# Side-chain substitutions in a minibinder against FliE

FliE is a protein of the bacterial flagellar hook-basal body complex. The target in this study came from Alphaproteobacteria and may represent only part of the protein. Its site was largely helical, with hydrophobic side chains interspersed with charged ones.

Target sequence: MKPTLTNLKPTTISSPTNQNQIKDIQEDVVSLTPKINYQEDKNFLENIQSAIQDVSDNQVKSAELTKNFELGIENDLTKVMIQQQIASLGFQMTLNVRNKVLSAYKDIINMPV

The binder had 69 residues, arranged as two helices joined by a proline-rich loop.

Starting sequence: SKKKERLIKLLKAVLNLLDKVLGNPAFPPPPPPPPPPQPPSPSAQKLVKDADALIKEVPEFKKEAAKHH

Here is the predicted structure of the unmutated complex.
């Protein structure tokens, strides 16, 4: 029996808040880590996210064409198969990139010292 | 060390984005046999190119760190 009512409290936290603490954090931030190439890093991540979204859109497009072919709405089998191959290559390339990124991540966090 | 922390953050962020899309349930099982070979999409090529640029920073960092015995 679950008691409880879900209670979810306000985990939402309170971010809050700590305005007092913000002075200390602000000093850390100014000290550095974010400032150094921060804008370039944000732009880079946005470019990665955009490319990933476009790959995902190709997967959705392939699934819709396949469904429409099964329903008889789409009759051009070559079109369906081409889109399926594009989506499959995109998935394989994305998986390969992920494995390389994971390997590079493991390398740098495992550096001695 | 700030460069190391930057690389760790970027690699983790990219890894999280890639894992999110690869775990998407809209990715269906592999399709039937392919038609004539098709080139990769431009977006897939861009993803590979951008990620490779970040990945190459790791060995350069390791080489630089090794110079500081």
């Amino acid at each position: 029996m679950k008691p409880t009512l879900t209670n979810l409290k306000p985990t939402t936290i309170s971010s809050p808040t700590n305005q007092n603490q913000i002075k200390d954090i602000q000093e850390d931030v100014v000290s550095l880590t974010p400032k150094i190439n921060y804008q370039e890093d944000k732009n880079f991540l946005e470019n990665i996210q955009s490319a990933i979204q476009d790959v995902s859109d190709n997967q959705v497009k392939s699934a819709e064409l396949t469904k429409n072919f099964e329903l008889g709405i789409e009759n051009d089998l070559t079109k369906v198969m081409i889109q399926q191959q594009i989506a499959s290559l995109g998935f394989q390339m994305t998986l390969n990139v992920r494995n390389k990124v994971l390997s590079a991540y493991k390398d740098i966090i495992n550096m001695p010292v | 060390s700030k460069k190391k922390e930057r690389l760790i953050k970027l690699l983790k962020a990219v890894l999280n984005l890639l894992d999110k899309v690869l775990g998407n349930p809209a990715f269906p099982p592999p399709p039937p046999p392919p038609p004539p070979p098709q080139p990769p999409s431009p977006s897939a090529q861009k993803l590979v190119k951008d990620a490779d640029a970040l990945i190459k920073e790791v060995p350069e960092f390791k080489k630089e760190a090794a110079k500081h015995h």

All structures and outcomes were computed rather than measured, with each change judged by how a model rated the predicted interface. Every substitution was made in the binder, and each mutant was built from and compared with the current lead, the best design up to that point.

## Leucine 54 to methionine

This mutant scored below the starting design. In the second helix, Leu54 had rested against target Phe44. Methionine kept that contact and also reached target Val101, so its own contacts did not explain the decline.

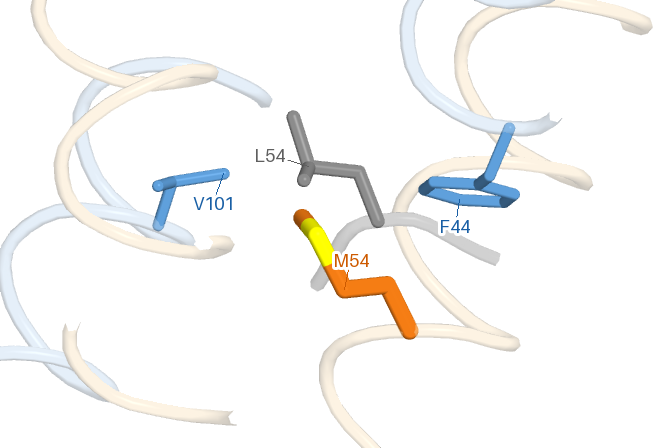
Leucine 54 to methionine, with the old side chain gray, the new one orange and target Phe44 and Val101 blue. Here and below, any dashes link polar atoms that lie close in one sampled model; the discussion ignores those that don't recur across predictions.

## Glutamine 45 to methionine and lysine 46 to aspartate

Predicted binding was weaker. The original residues had only grazed target Met93 and Asn47, respectively. The mutant could not be placed reliably on FliE, leaving the cause unclear.

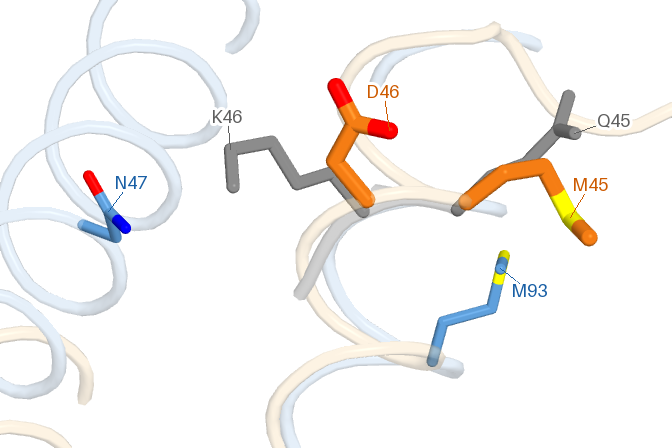
Glutamine 45 to methionine and lysine 46 to aspartate, laid onto the earlier pose beside target Asn47 and Met93.

## Proline 34 to glycine

Computed binding went up, and the mutant became the current lead. Pro34 had lain against target Gln85, whereas glycine made no lasting contact. Added flexibility may have let the stiff loop settle more favorably.

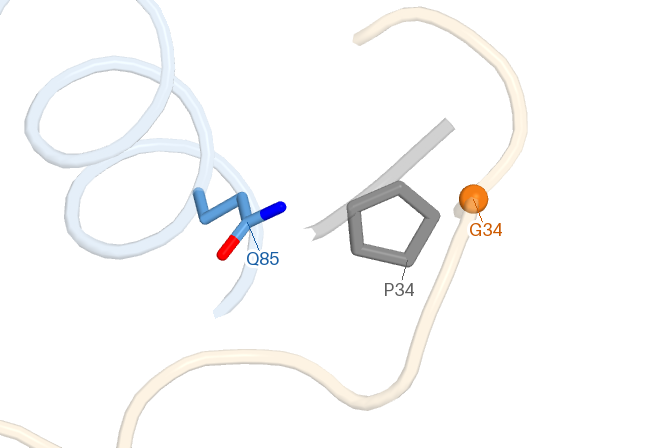
Proline 34 to glycine, near target Gln85.

## Lysine 4 to arginine, valine 14 to asparagine, serine 41 to glutamate and valine 48 to tyrosine

The mutant scored far below the current lead and had no dependable binding geometry. Val14 had contacted target Ile48 and Val101, and Val48 target Met93 and Val97. A polar amide or a bulky ring might suit those hydrophobic surroundings poorly, but neither was tested alone.

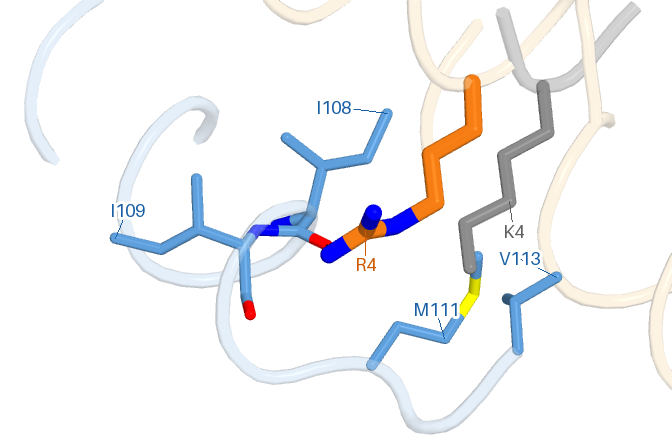
Lysine 4 to arginine, near target Ile108, Met111 and Val113.

## Lysine 20 to arginine, valine 21 to phenylalanine, serine 43 to alanine and lysine 62 to arginine

Together these substitutions were expected to enhance affinity, and all were carried forward. In the first helix, Val21 had reached only target Ile52; phenylalanine also spanned Val55, Ser56, Gln59, Phe91 and Thr94 of FliE. Arg20 formed a salt bridge with target Asp28, and Ala43 added target Val55, while position 62 lost its salt bridge to target Asp107. Filling space with the ring plausibly helped, although its contribution was not isolated.

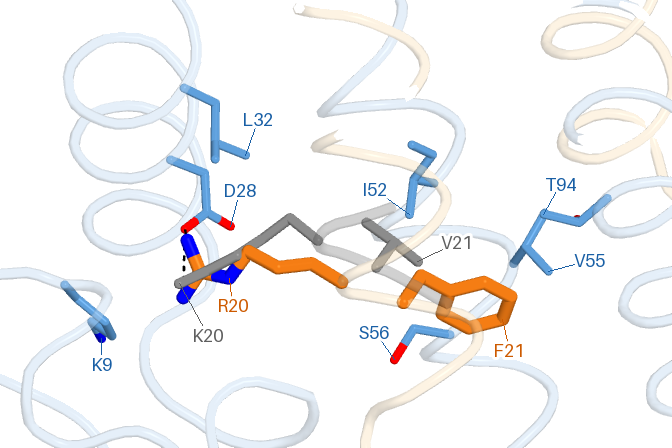
Valine 21 to phenylalanine and lysine 20 to arginine, near target Asp28, Ile52, Val55 and Thr94.

## Alanine 43 to valine

Computed binding went down. Valine retained alanine's contacts with target Asp54 and Val55, but binder Pro40 lost target Leu89 and Met93, and binder Leu47 lost target Ile52. The branched side chain may have disturbed its neighbors' packing.

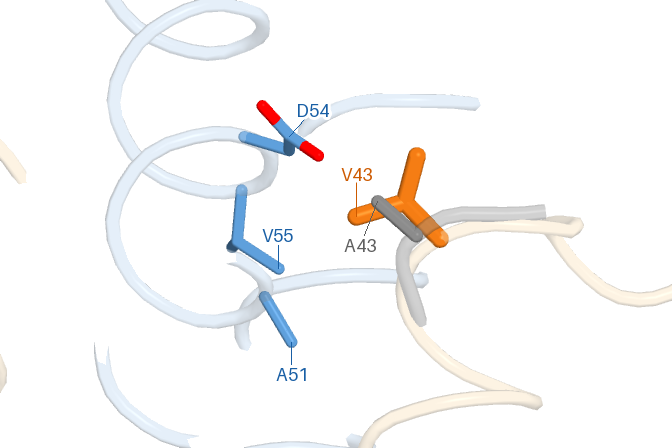
Alanine 43 to valine, near target Ala51, Asp54 and Val55.

## Lysine 4 to arginine, leucine 18 to alanine, phenylalanine 21 to glutamate and valine 48 to alanine

This combination was expected to reduce affinity. Ala18 gave up target Ile52, Val97 and Val101, and Ala48 only brushed its former partners. Glu21 hydrogen-bonded to target Ser56 but lacked the ring's reach, while Arg4 shifted its hydrogen bonds along the target backbone. Lost hydrophobic packing was a likely cost.

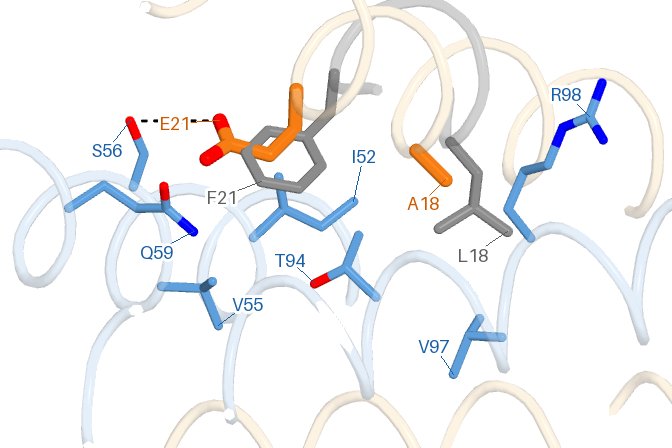
Phenylalanine 21 to glutamate and leucine 18 to alanine, near target Ile52, Ser56, Val97 and Arg98.

## Arginine 6 to glutamate, isoleucine 8 to threonine, leucine 15 to serine and alanine 44 to valine

Predicted binding was much weaker. Charge reversal at position 6 removed a salt bridge with target Asp41. Thr8 left target Ile108 and Ile109 for Tyr105, and Ser15 scarcely reached target Arg98, Val101 and Leu102. Val44 still met target Met93, suggesting that the damage lay mainly in the first helix.

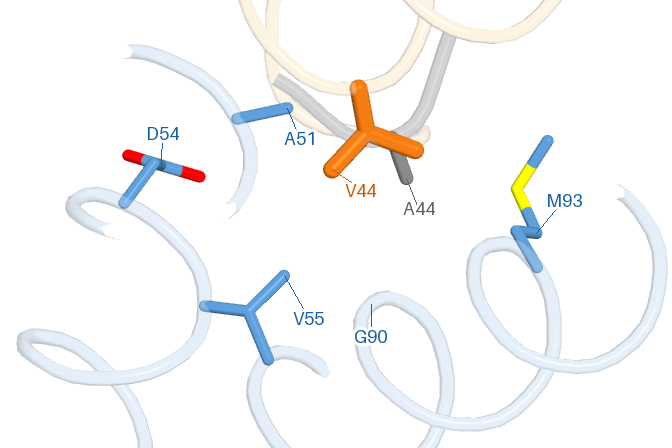
Alanine 44 to valine, near target Val55, Gly90 and Met93.

## Leucine 7 to valine, leucine 17 to alanine, phenylalanine 21 to leucine and proline 31 to tyrosine

Computed binding fell sharply. Leu21 gained target Ile25 but lost target Ser56, Gln59 and Phe91. Val7 stayed on target Ile108, and positions 17 and 31 remained marginal. Leucine may have been a poor replacement for the flat aromatic ring, though the other substitutions could have contributed.

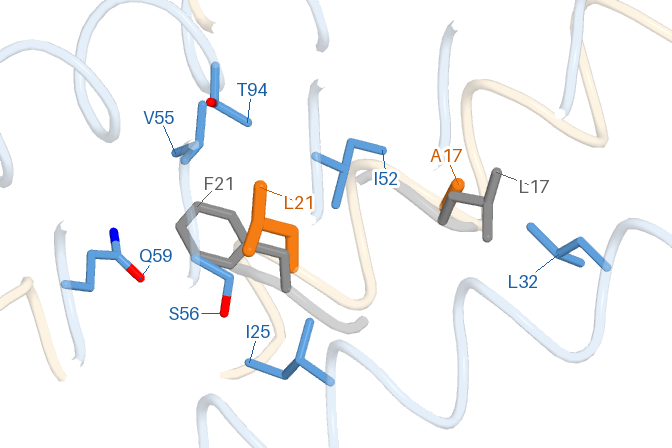
Phenylalanine 21 to leucine and leucine 17 to alanine, near target Ile25, Ile52, Val55 and Thr94.

## Isoleucine 55 to phenylalanine

This single substitution scored far below the current lead. Ile55 had fitted against target Lys100, Val101 and Ala104. Phenylalanine lost the last of these, and binder Val14, Leu47 and Val48 also lost hydrophobic contacts, as though the ring had wedged the surfaces apart.

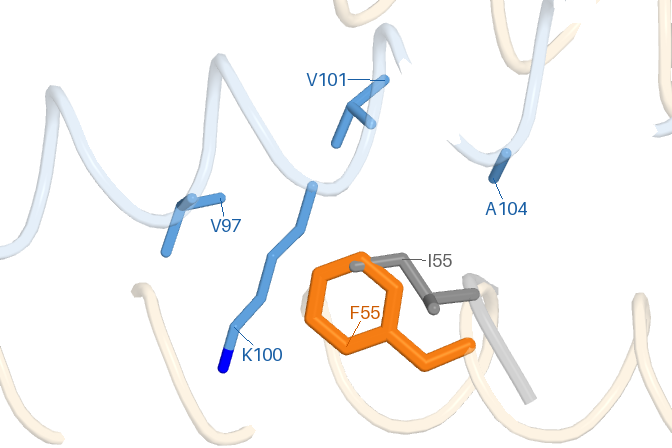
Isoleucine 55 to phenylalanine, near target Lys100, Val101 and Ala104.

## Asparagine 16 to arginine, proline 36 to phenylalanine, leucine 47 to serine and valine 58 to isoleucine

A large reduction in affinity was predicted. Leu47 had nestled among target Ile48, Ala51, Ile52 and Thr94, and the small, polar serine kept none of them. The binder shifted, with position 58 moving from target Ala104 and Ile108 to Phe44 and Val101. Removing the leucine may have released an anchor.

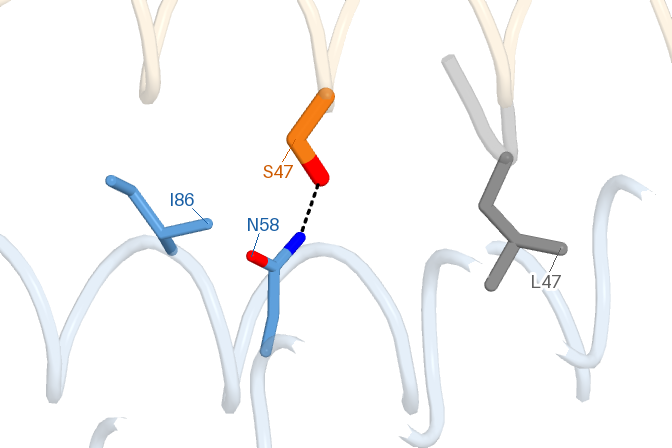
Leucine 47 to serine near target Asn58 and Ile86, with the old binder laid onto the new pose.

## Aspartate 50 to asparagine, aspartate 52 to serine, leucine 54 to arginine and valine 58 to alanine

Computed binding dropped steeply. The binder moved, and none of the new residues held a stable contact. Leu54 had covered target Phe44, and Val58 target Ala104 and Ile108. A charged arginine and a short alanine probably matched these nonpolar surfaces poorly.

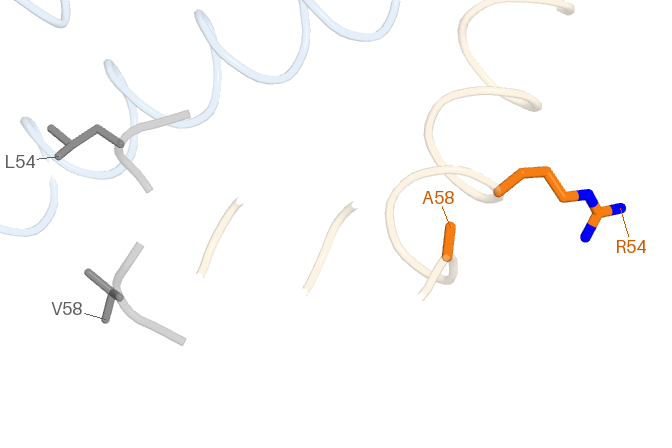
Valine 58 to alanine and leucine 54 to arginine, with the old binder laid onto the new pose and no target residue close enough to draw.

## Lysine 9 to aspartate, leucine 17 to isoleucine, arginine 20 to asparagine and alanine 44 to arginine

Predicted binding was far weaker. Asp9 stayed against target Lys35 and Ile17 gained packing, but Asn20 lost the salt bridge to target Asp28. Arg44 lay across target Leu89, Gly90 and Met93, possibly displacing binder Pro40, which lost its hold there.

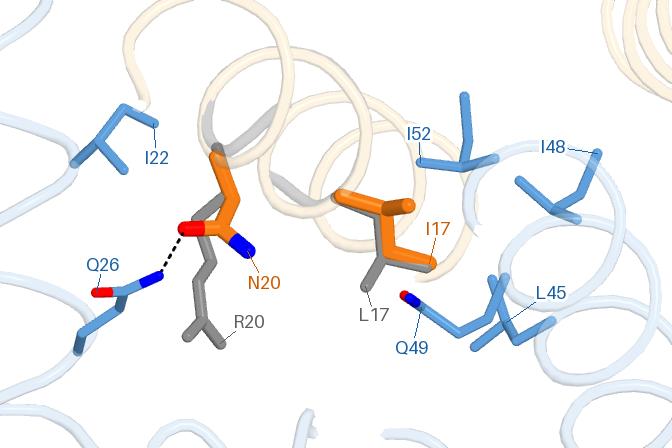
Leucine 17 to isoleucine and arginine 20 to asparagine near target Ile48, Gln49 and Ile52, with the old binder laid onto the new pose.

## Phenylalanine 27 to glutamate and proline 35 to asparagine

This loop mutant scored above the current lead and replaced it. Phe27 had touched target Ser56, whereas glutamate had no regular partner; position 35 still only skimmed target Gln85. The contacts did not explain the gain, although polar residues may suit an exposed loop.

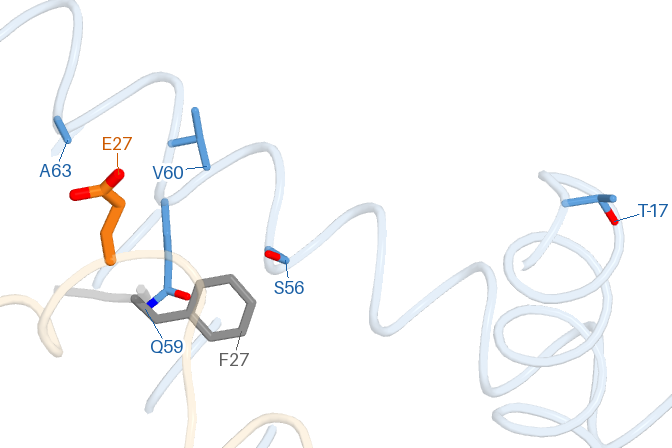
Phenylalanine 27 to glutamate, near target Ser56, Gln59 and Val60.

## Lysine 2 to alanine

Computed binding was essentially unchanged, and lysine was retained. Neither side chain, at the start of the first helix, engaged FliE consistently.

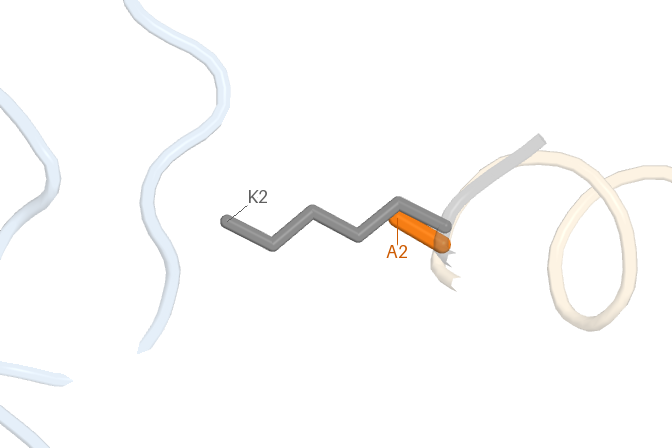
Lysine 2 to alanine, with no target residue close enough to draw.

## Lysine 9 to arginine

The mutant scored about level with the current lead and was set aside. Lys9 had only brushed the target loop from Pro34 to Asn37, and arginine kept the charge without finding a lasting partner.

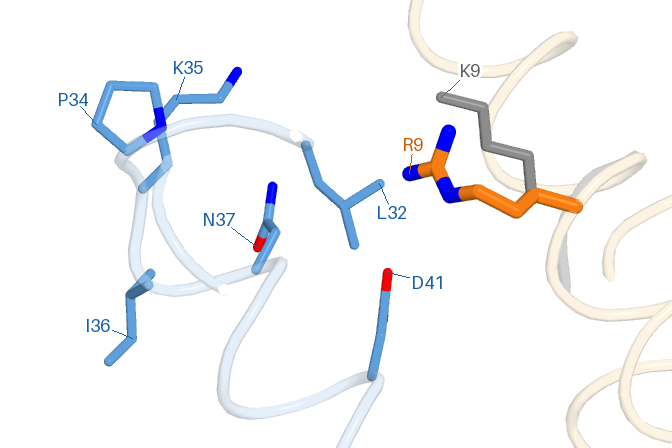
Lysine 9 to arginine, near target Pro34, Lys35, Ile36 and Asn37.

## Proline 33 to alanine and lysine 46 to arginine

Predicted affinity stayed about the same, so neither substitution was kept. Ala33 lost a faint contact with target Ser88, and Arg46 gained a salt bridge with target Asp54. Such ion pairs often add little when water competes for both partners.

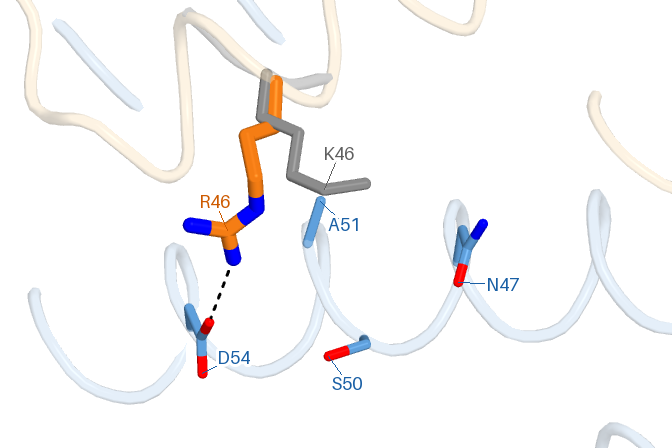
Lysine 46 to arginine, near target Asn47 and Asp54.

## Glutamate 27 to aspartate, alanine 44 to leucine, aspartate 50 to glutamate and aspartate 52 to glutamate

These substitutions were expected to reduce affinity. Leu44 added target Val55, Leu89 and Gly90, Glu50 reached target Phe44, and Glu52 paired with target Lys100. However, binder Leu18 lost target Val101 and binder Val48 lost target Met93, which may have outweighed the additions.

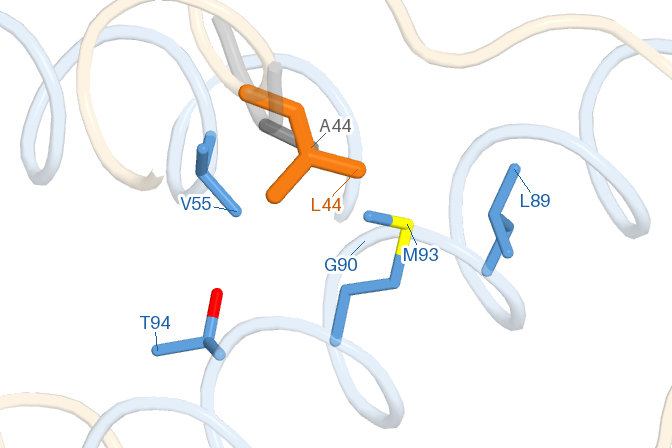
Alanine 44 to leucine, near target Val55, Leu89, Gly90 and Met93.

## Leucine 11 to valine, alanine 13 to leucine, proline 30 to phenylalanine and proline 37 to alanine

Computed binding went down greatly. Val11 lost target Ala104, and Leu13 lost target Thr33 and Pro34. In the loop, Phe30 left target Phe91 and Ala37 loosened from target Gln85. Packing suffered at every substituted position, so no single cause stood out.

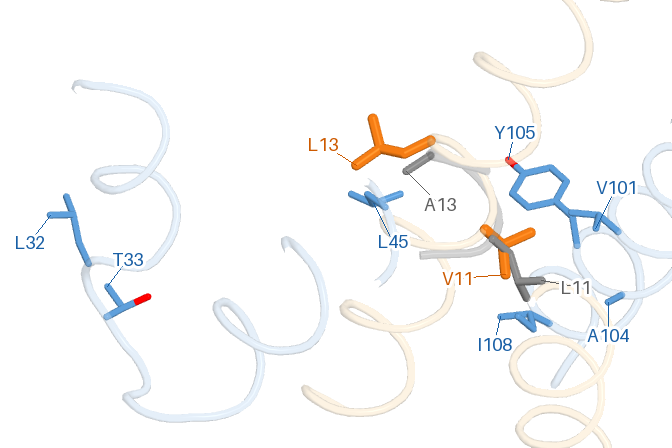
Leucine 11 to valine and alanine 13 to leucine, near target Thr33, Leu45, Ala104 and Tyr105.

## The resulting design and the preferences of FliE

The best design was the mutant that introduced Glu27 and Asn35, having inherited Arg20, Phe21, Gly34, Ala43 and Arg62. It scored far above the starting design, and its interface was predicted with confidence.

Final sequence: SKKKERLIKLLKAVLNLLDRFLGNPAEPPPPPPGNPPQPPSPAAQKLVKDADALIKEVPEFRKEAAKHH

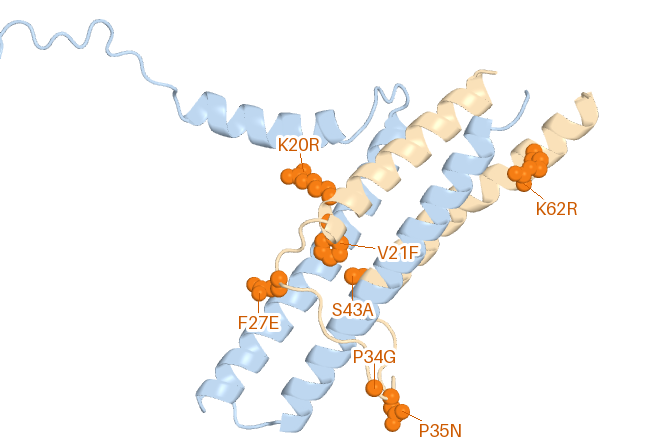
The final complex, with the target pale blue, the binder pale orange and side chains that differ from the start as orange spheres.

The predictions favored closely fitted hydrophobic faces on both binder helices. On the first, Ile8, Leu11, Val14, Leu15, Leu18 and Leu22 supplied aliphatic packing, while an aromatic ring at position 21 spanned target Ile52 and Phe91. On the second, Leu47, Val48, Leu54, Ile55 and Val58 carried the interface, with small residues preferred at position 43 and, less certainly, 44. Binder Arg6, Asp19, Arg20 and Arg62 complemented target Asp41, Arg98, Asp28 and Asp107, respectively. In the loop, the predictions favored glycine at position 34 and the polar pair at 27 and 35.

They generally disfavored shortening the hydrophobic anchors or making them polar, although that evidence came from combined substitutions. Single substitutions argued against methionine at position 54 and extra bulk at 43 or 55. As modelled, FliE favored a larger side chain only where it filled available space and left the helices' hydrophobic packing intact.